Changing a Minibinder Against a BrnT Family Toxin

The target is a bacterial toxin of the BrnT family, the toxic half of a toxin–antitoxin pair.

Target sequence: MDFEWDEKKELANKKKHGVSFLEASEVFADELSSCVRDPDHSDEEERFLLFGASLKGNFLVVSFTERLETIRIISARPMTRLERNTYEQ

The starting binder is a helical minibinder of 65 residues: MNLSKEEALEMLSENKDVFIKYSSKNYEELMSFAKAWLNGEVTEEEVFLFQVRMQRFAKKILLAQ

Folding the sequences together gives this model.
């Protein structure tokens, strides 16, 4: 599984949320991750939200799209409290 | 990826015994939500969180086998 991203977007995301896209990519290896279609962006380009944990145990929401056999990471952030409570059940 | 309300009810109904054996509480909550969704009694945000919970529950059961 190959990953790509815009370096300027990663820098902005890390400043805003404290999450690198390298750490976000780790969530794709979480066997318990949940992948849902993002309804806010599905009309123009299919976007997905991946809910899961990084290797160091951070609970993240990763916004991504699929391009052929490559995953393009768009943004990543920590789960909110409500999301984390739902995910942990 | 995202289940429709009909697909959610079908999955829960057709796999009831497996889901209940793993967690009857979680099954009852998911089924109650799916019925409310069919009746138009839930918000889009609630449906979004249901999709996350449904997928994770199914994955936990798959990994436990």
């Amino acid at each position: 599984m190959d990953f790509e991203w815009d370096e300027k977007k990663e820098l902005a995301n890390k400043k805003k949320h404290g999450v690198s896209f390298l750490e976000a990519s780790e969530v794709f290896a979480d066997e318990l991750s949940s992948c849902v279609r993002d309804p806010d962006h599905s009309d123009e380009e299919e976007r997905f939200l991946l809910f899961g944990a990084s290797l160091k145990g951070n609970f993240l929401v990763v916004s991504f799209t699929e391009r052929l056999e490559t995953i393009r990471i768009i943004s990543a952030r920590p789960m909110t409290r409500l999301e984390r409570n739902t995910y942990e059940q | 990826m995202n289940l429709s309300k009909e697909e959610a009810l079908e999955m829960l109904s057709e796999n009831k015994d497996v889901f209940i054996k793993y967690s009857s509480k979680n099954y009852e909550e998911l089924m109650s939500f799916a019925k409310a969704w069919l009746n138009g009694e839930v918000t889009e945000e609630e449906v979004f969180l249901f999709q996350v919970r449904m997928q994770r529950f199914a994955k936990k059961i798959l990994l436990a086998q």

The target site spans strand residues Ser34 to Arg37, Phe48, Leu49 and Phe51, helical residues Thr86 to Glu88, and loop residues Glu31 to Ser33, Pro39 and Gln89. Every structure and outcome here is computed, and none has been confirmed by experiment.

Changes are always made in the binder. Each variant is built on the running best and compared with it, beginning with the starting design. That design has no reliable placement on the target, so its residues have no known contacts.

Q: Do E29Q in the second helix and L63V in the third push predicted affinity up or down?

A: Down. The variant also lacks a reliable placement, so contacts cannot explain the drop, and neither change is kept.

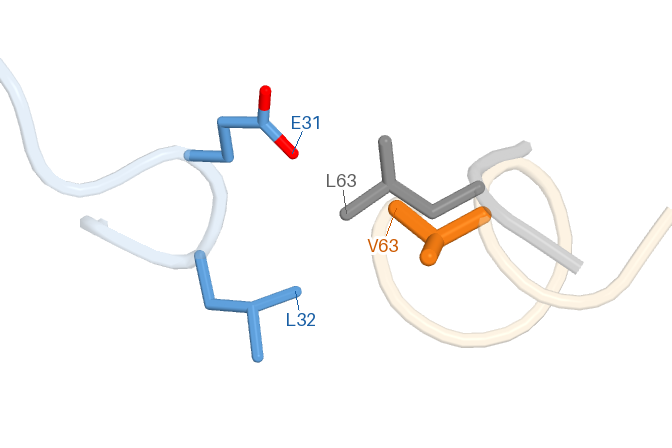
L63V near target Glu31 and Leu32, with the old side chain gray, the new one orange and target residues blue. The close-ups each come from a single predicted structure, whose polar contacts are dashed; the text counts only contacts that most of the models share.

Q: Is L49A, which shortens a third-helix leucine, expected to increase affinity?

A: No, a decrease is expected. Losing hydrophobic surface may be the cost, but there is no dependable complex to confirm it.

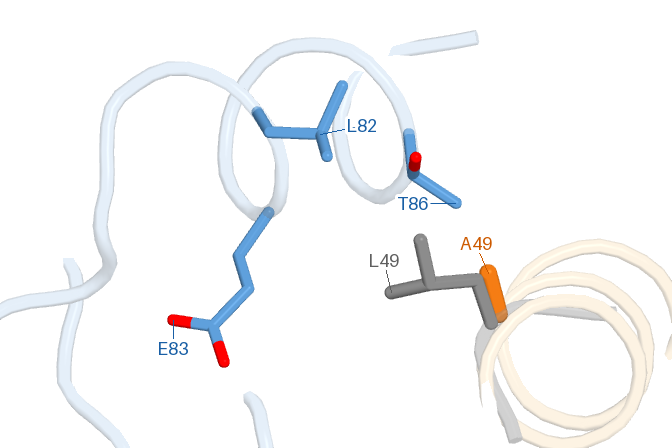
L49A with target Leu82, Glu83 and Thr86.

Q: Does L49A together with N26H, in the second helix, damage the modelled interface?

A: Yes, predicted binding suffers and the placement stays uncertain. L49A is unfavorable alone, so this says little about His26.

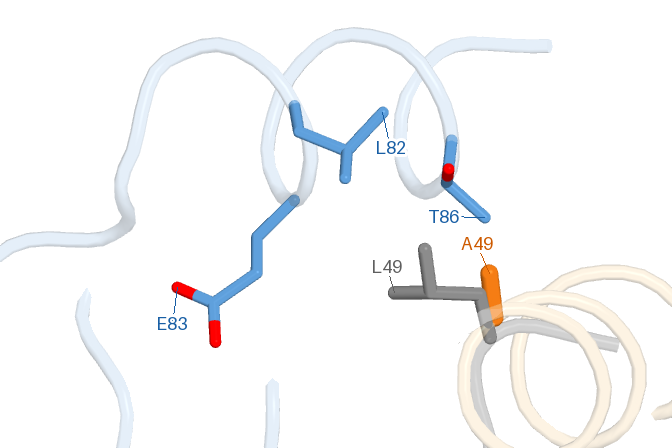
L49A beside target Leu82, Glu83 and Thr86.

Q: True or false: with M1D at the N-terminus and Q51F in the third helix, the variant is predicted to bind less tightly than the running best.

A: False; predicted binding is roughly equal. Neither the new charge nor the new ring settles the binder, and the pair is set aside.

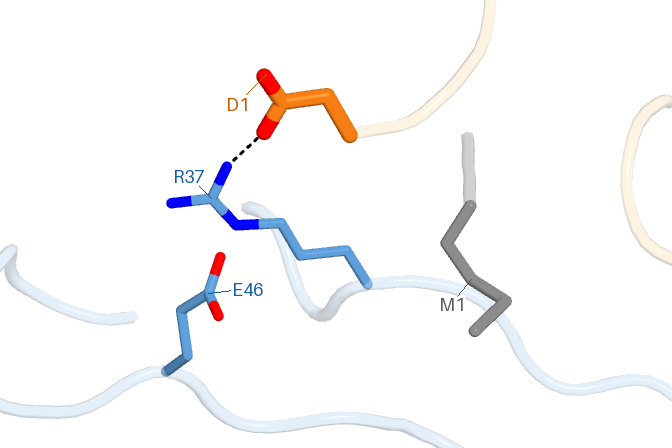
M1D near target Arg37 and Glu46, with the old binder laid onto the new pose.

Q: What happens to predicted binding if we go with L49I and L63I, both in the third helix?

A: It gets weaker. Isoleucine branches closer to the backbone and suits helices less well than leucine, which may matter, but no trustworthy contacts show the cause.

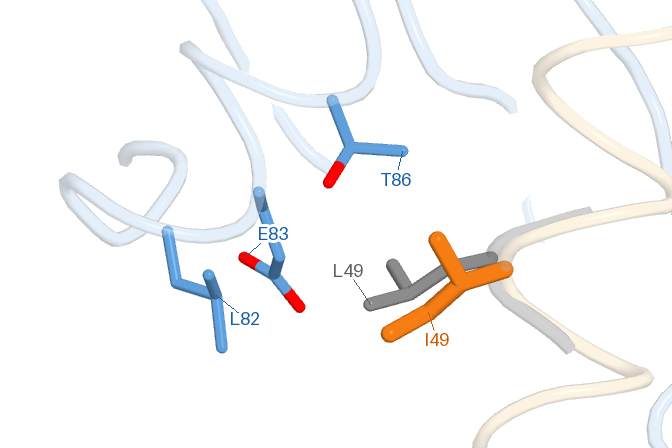
L49I with target Leu82, Glu83 and Thr86.

Q: Does K35E, a charge reversal in the second helix, move predicted affinity up or down?

A: Neither direction, it seems. Glu35 makes no consistent contact with the target, which may explain the indifference. The starting design remains the running best.

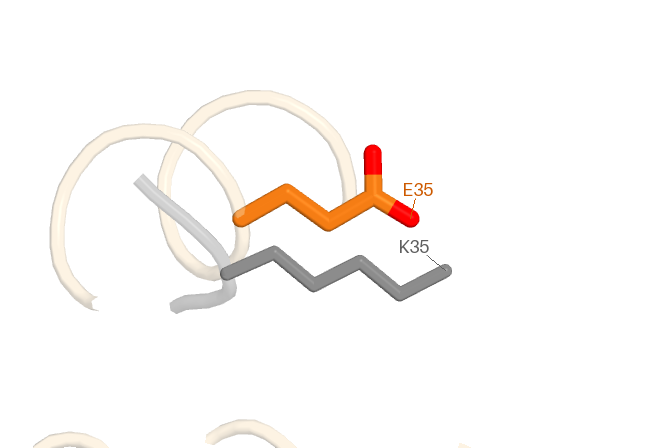
K35E, with no target residue close enough to be drawn.

Q: Is V52I, which adds one carbon to a third-helix side chain, expected to increase affinity?

A: Yes, a large increase is expected, and the binder now has a well-defined placement. Ile52 rests against target Phe51 and Tyr87, and its backbone hydrogen-bonds to target Ser34. The longer side chain probably fills the space by these aromatic rings better than valine. This variant becomes the running best.

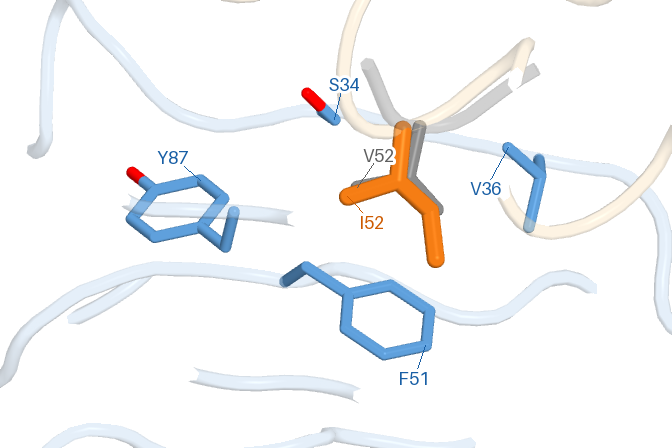
V52I among target Ser34, Val36, Phe51 and Tyr87.

Q: Binder Leu49 lies against target Leu82 and Thr86, while Lys59 touches target Leu32 and hydrogen-bonds to the backbone of Ser33. Do L49I and K59E damage the interface?

A: Yes, predicted binding suffers greatly, and the defined placement is lost. Reshaping a hydrophobic contact or removing a hydrogen-bond donor could each be responsible; this variant cannot separate them.

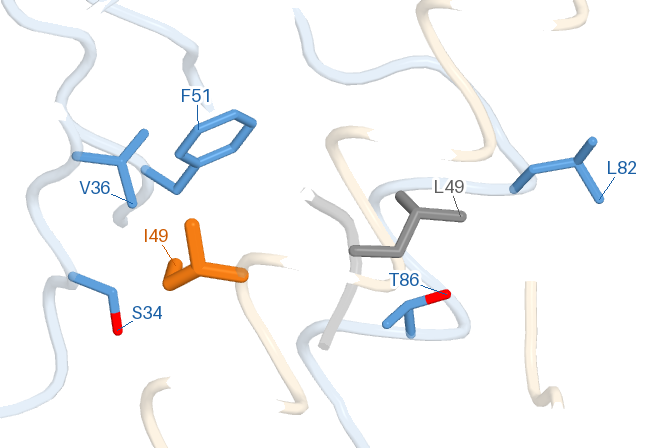
L49I with target Ser34, Val36, Phe51, Leu82 and Thr86.

Q: Binder Arg56 contacts target Leu32 and Tyr87, hydrogen-bonding to both the side chain and backbone of the tyrosine. True or false: the R56H variant is predicted to bind less tightly than the running best.

A: False; it is predicted to bind more tightly. His56 keeps both contacts and the bond to the Tyr87 side chain. It gives up the tyrosine's backbone but bonds to the backbone of target Leu32 and, through its own backbone, to Ser34. The compact ring may let the helix sit more snugly. Elsewhere, binder Arg53 gains contact with target Thr86 and binder Leu63 with Glu31, while binder Leu49 leaves Leu82. R56H is carried forward.

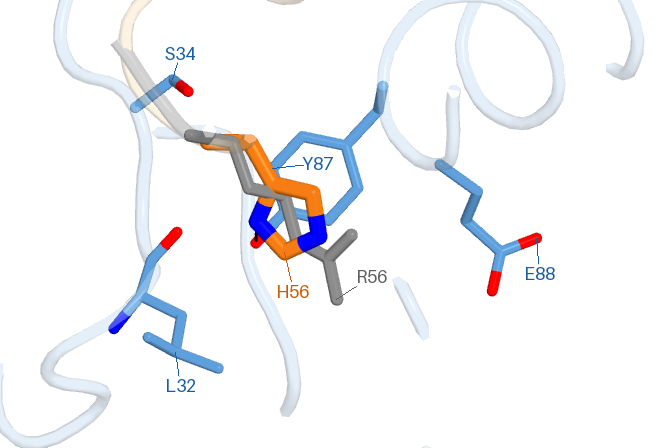
R56H with target Leu32, Ser34, Tyr87 and Glu88.

Q: Binder Gln51 leans on target Val36, and Lys60 on target Leu32. What happens to predicted binding with Q51N and K60R?

A: It improves. Asn51 only grazes target Ser34 and Val36, while Arg60 hydrogen-bonds to the backbone of target Glu88 and Gln89. Arginine's several donors suit backbone carbonyls, a plausible source of the gain, though neither change is tested alone. Both join the running best.

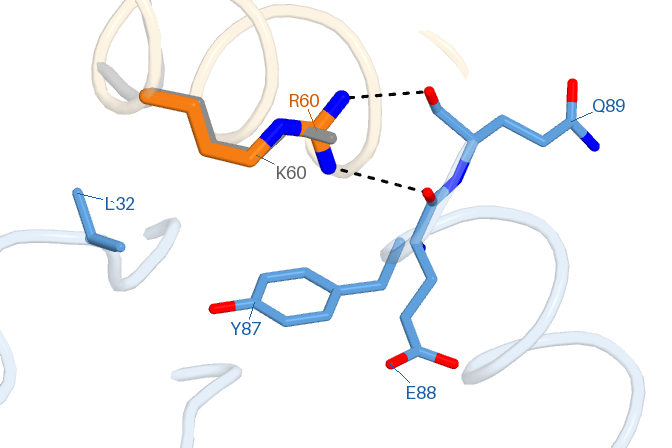
K60R with target Leu32, Tyr87, Glu88 and Gln89.

Q: Binder Met1 touches target Phe48. Does M1V push predicted affinity up or down?

A: Neither, it seems. Val1 still touches target Phe48 and adds Val36, so either hydrophobic side chain appears to serve at the chain end. Met1 stays.

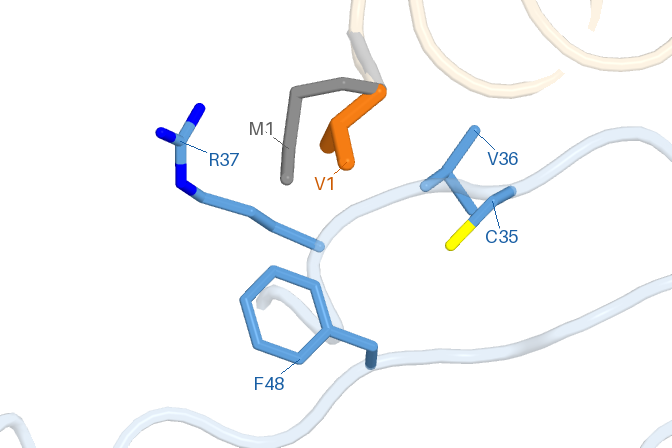
M1V with target Cys35, Val36, Arg37 and Phe48.

Q: The binder's own Phe48, in the third helix, covers target Val36, Pro39, Leu49 and Phe51. Is F48V expected to increase affinity?

A: No, a decrease is expected. Val48 reaches only target Pro39, and is probably too small to cover this broad hydrophobic patch. The phenylalanine stays.

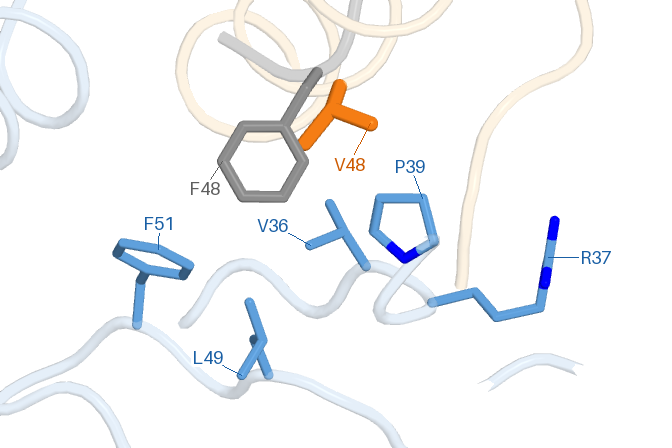
F48V with target Val36, Arg37, Pro39, Leu49 and Phe51.

Q: Binder Leu49 rests on target Thr86, and Leu63 on target Glu31. Do L49H and L63V damage the interface?

A: Yes, predicted binding suffers badly, and the binder can no longer be placed reliably. A polar ring at 49 or a shorter side chain at 63 may fit poorly, but their effects cannot be told apart.

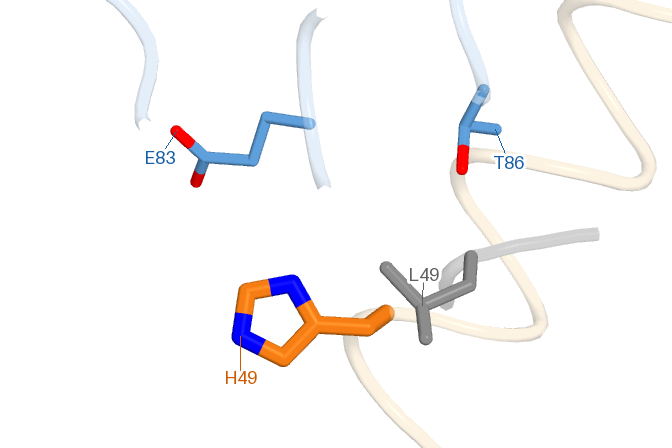
L49H near target Glu83 and Thr86.

Q: Binder Phe48 covers the hydrophobic patch, and Lys59 holds target Leu32 and the Ser33 backbone. True or false: with F48G and K59Q, the variant is predicted to bind less tightly than the running best.

A: True, far less tightly, with no dependable placement. Glycine removes the ring and tends to loosen a helix, while glutamine removes a positive charge. Either or both may contribute.

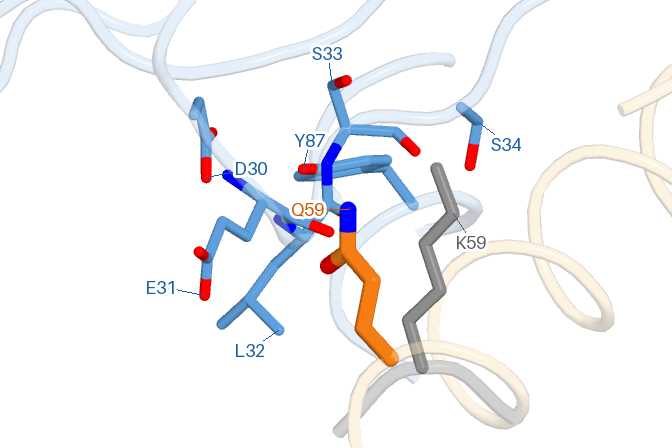
K59Q near target Asp30 to Ser34 and Tyr87, with the variant laid onto the earlier design's pose.

Q: What happens to predicted binding if K59E alone replaces the lysine that touches target Leu32 and bonds to the Ser33 backbone?

A: It gets much weaker, and the placement dissolves. Glutamate cannot donate that hydrogen bond and brings negative charge near target Glu31, both likely costs. This change could by itself account for the earlier loss alongside L49I.

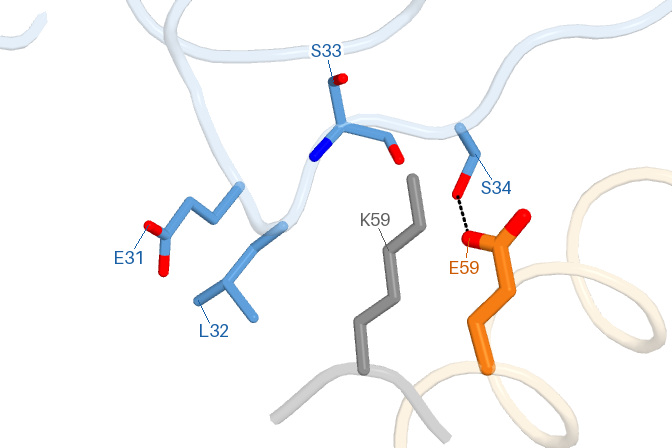
K59E with target Glu31, Leu32, Ser33 and Ser34.

Q: Binder Arg53, in the third helix, lies along target Thr86 and Gln89 and hydrogen-bonds to the latter. Does R53L push predicted affinity up or down?

A: Down, and by a lot. No reliable placement remains. Leucine is shorter, uncharged and unable to form that bond, so it probably suits the target's polar C-terminal end poorly.

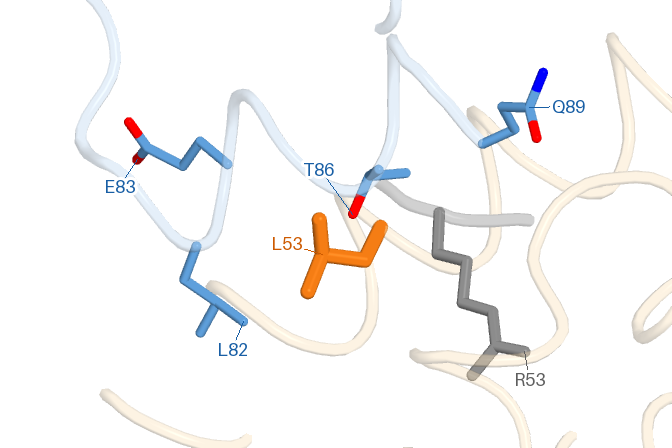
R53L with target Leu82, Glu83, Thr86 and Gln89.

Q: Are L49N and L63R, replacing the leucines that meet target Thr86 and Glu31, expected to increase affinity?

A: No, a large decrease is expected, and the placement is again uncertain. Arginine might seem a natural partner for target Glu31, but any benefit is hidden here. Lost hydrophobic contact at either position may be the cause.

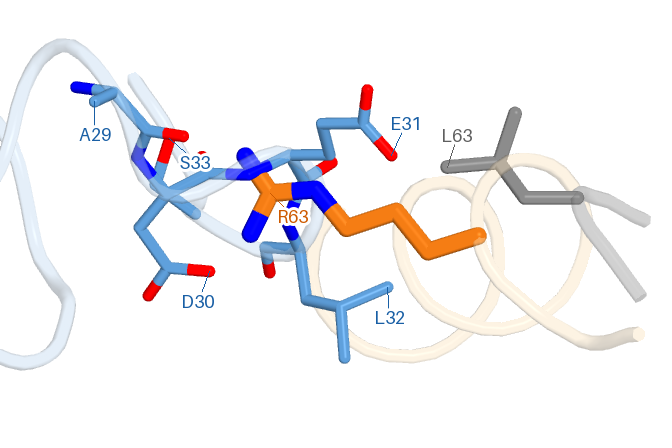
L63R near target Ala29 to Ser33, with the variant laid onto the earlier design's pose.

The best design overall carries V52I, R56H, Q51N and K60R. It has a confidently modelled interface and is predicted to bind far better than the start.

Final sequence: MNLSKEEALEMLSENKDVFIKYSSKNYEELMSFAKAWLNGEVTEEEVFLFNIRMQHFAKRILLAQ

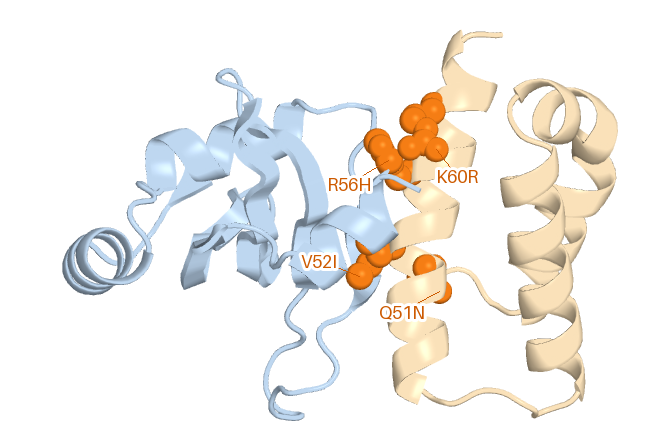
The whole final complex, with the target pale blue, the binder pale orange and side chains that differ from the start as orange spheres.

The predictions favor a binder whose third helix has a hydrophobic core of contacts beside a set of hydrogen bonds. They favor isoleucine over valine at 52, against target Val36, Phe51 and Tyr87, and a large aromatic at 48, over target Val36, Pro39, Leu49 and Phe51. Leucine is the safest choice at 49 and 63, although 63 is never changed alone.

Among polar contacts, they favor histidine at 56 between target Leu32 and Tyr87, arginine at 53 for target Gln89, and lysine at 59 for the Ser33 backbone. Arginine at 60, reaching the target's C-terminal backbone, is favored in combination with asparagine at 51. Binder Asn2, Asn26 and Gln55 add bonds to the backbone of target Arg37, Gln89 and Cys35, respectively, and position 1 accepts methionine or valine. The predictions argue against shrinking 48, making 53 hydrophobic or placing a negative charge at 59.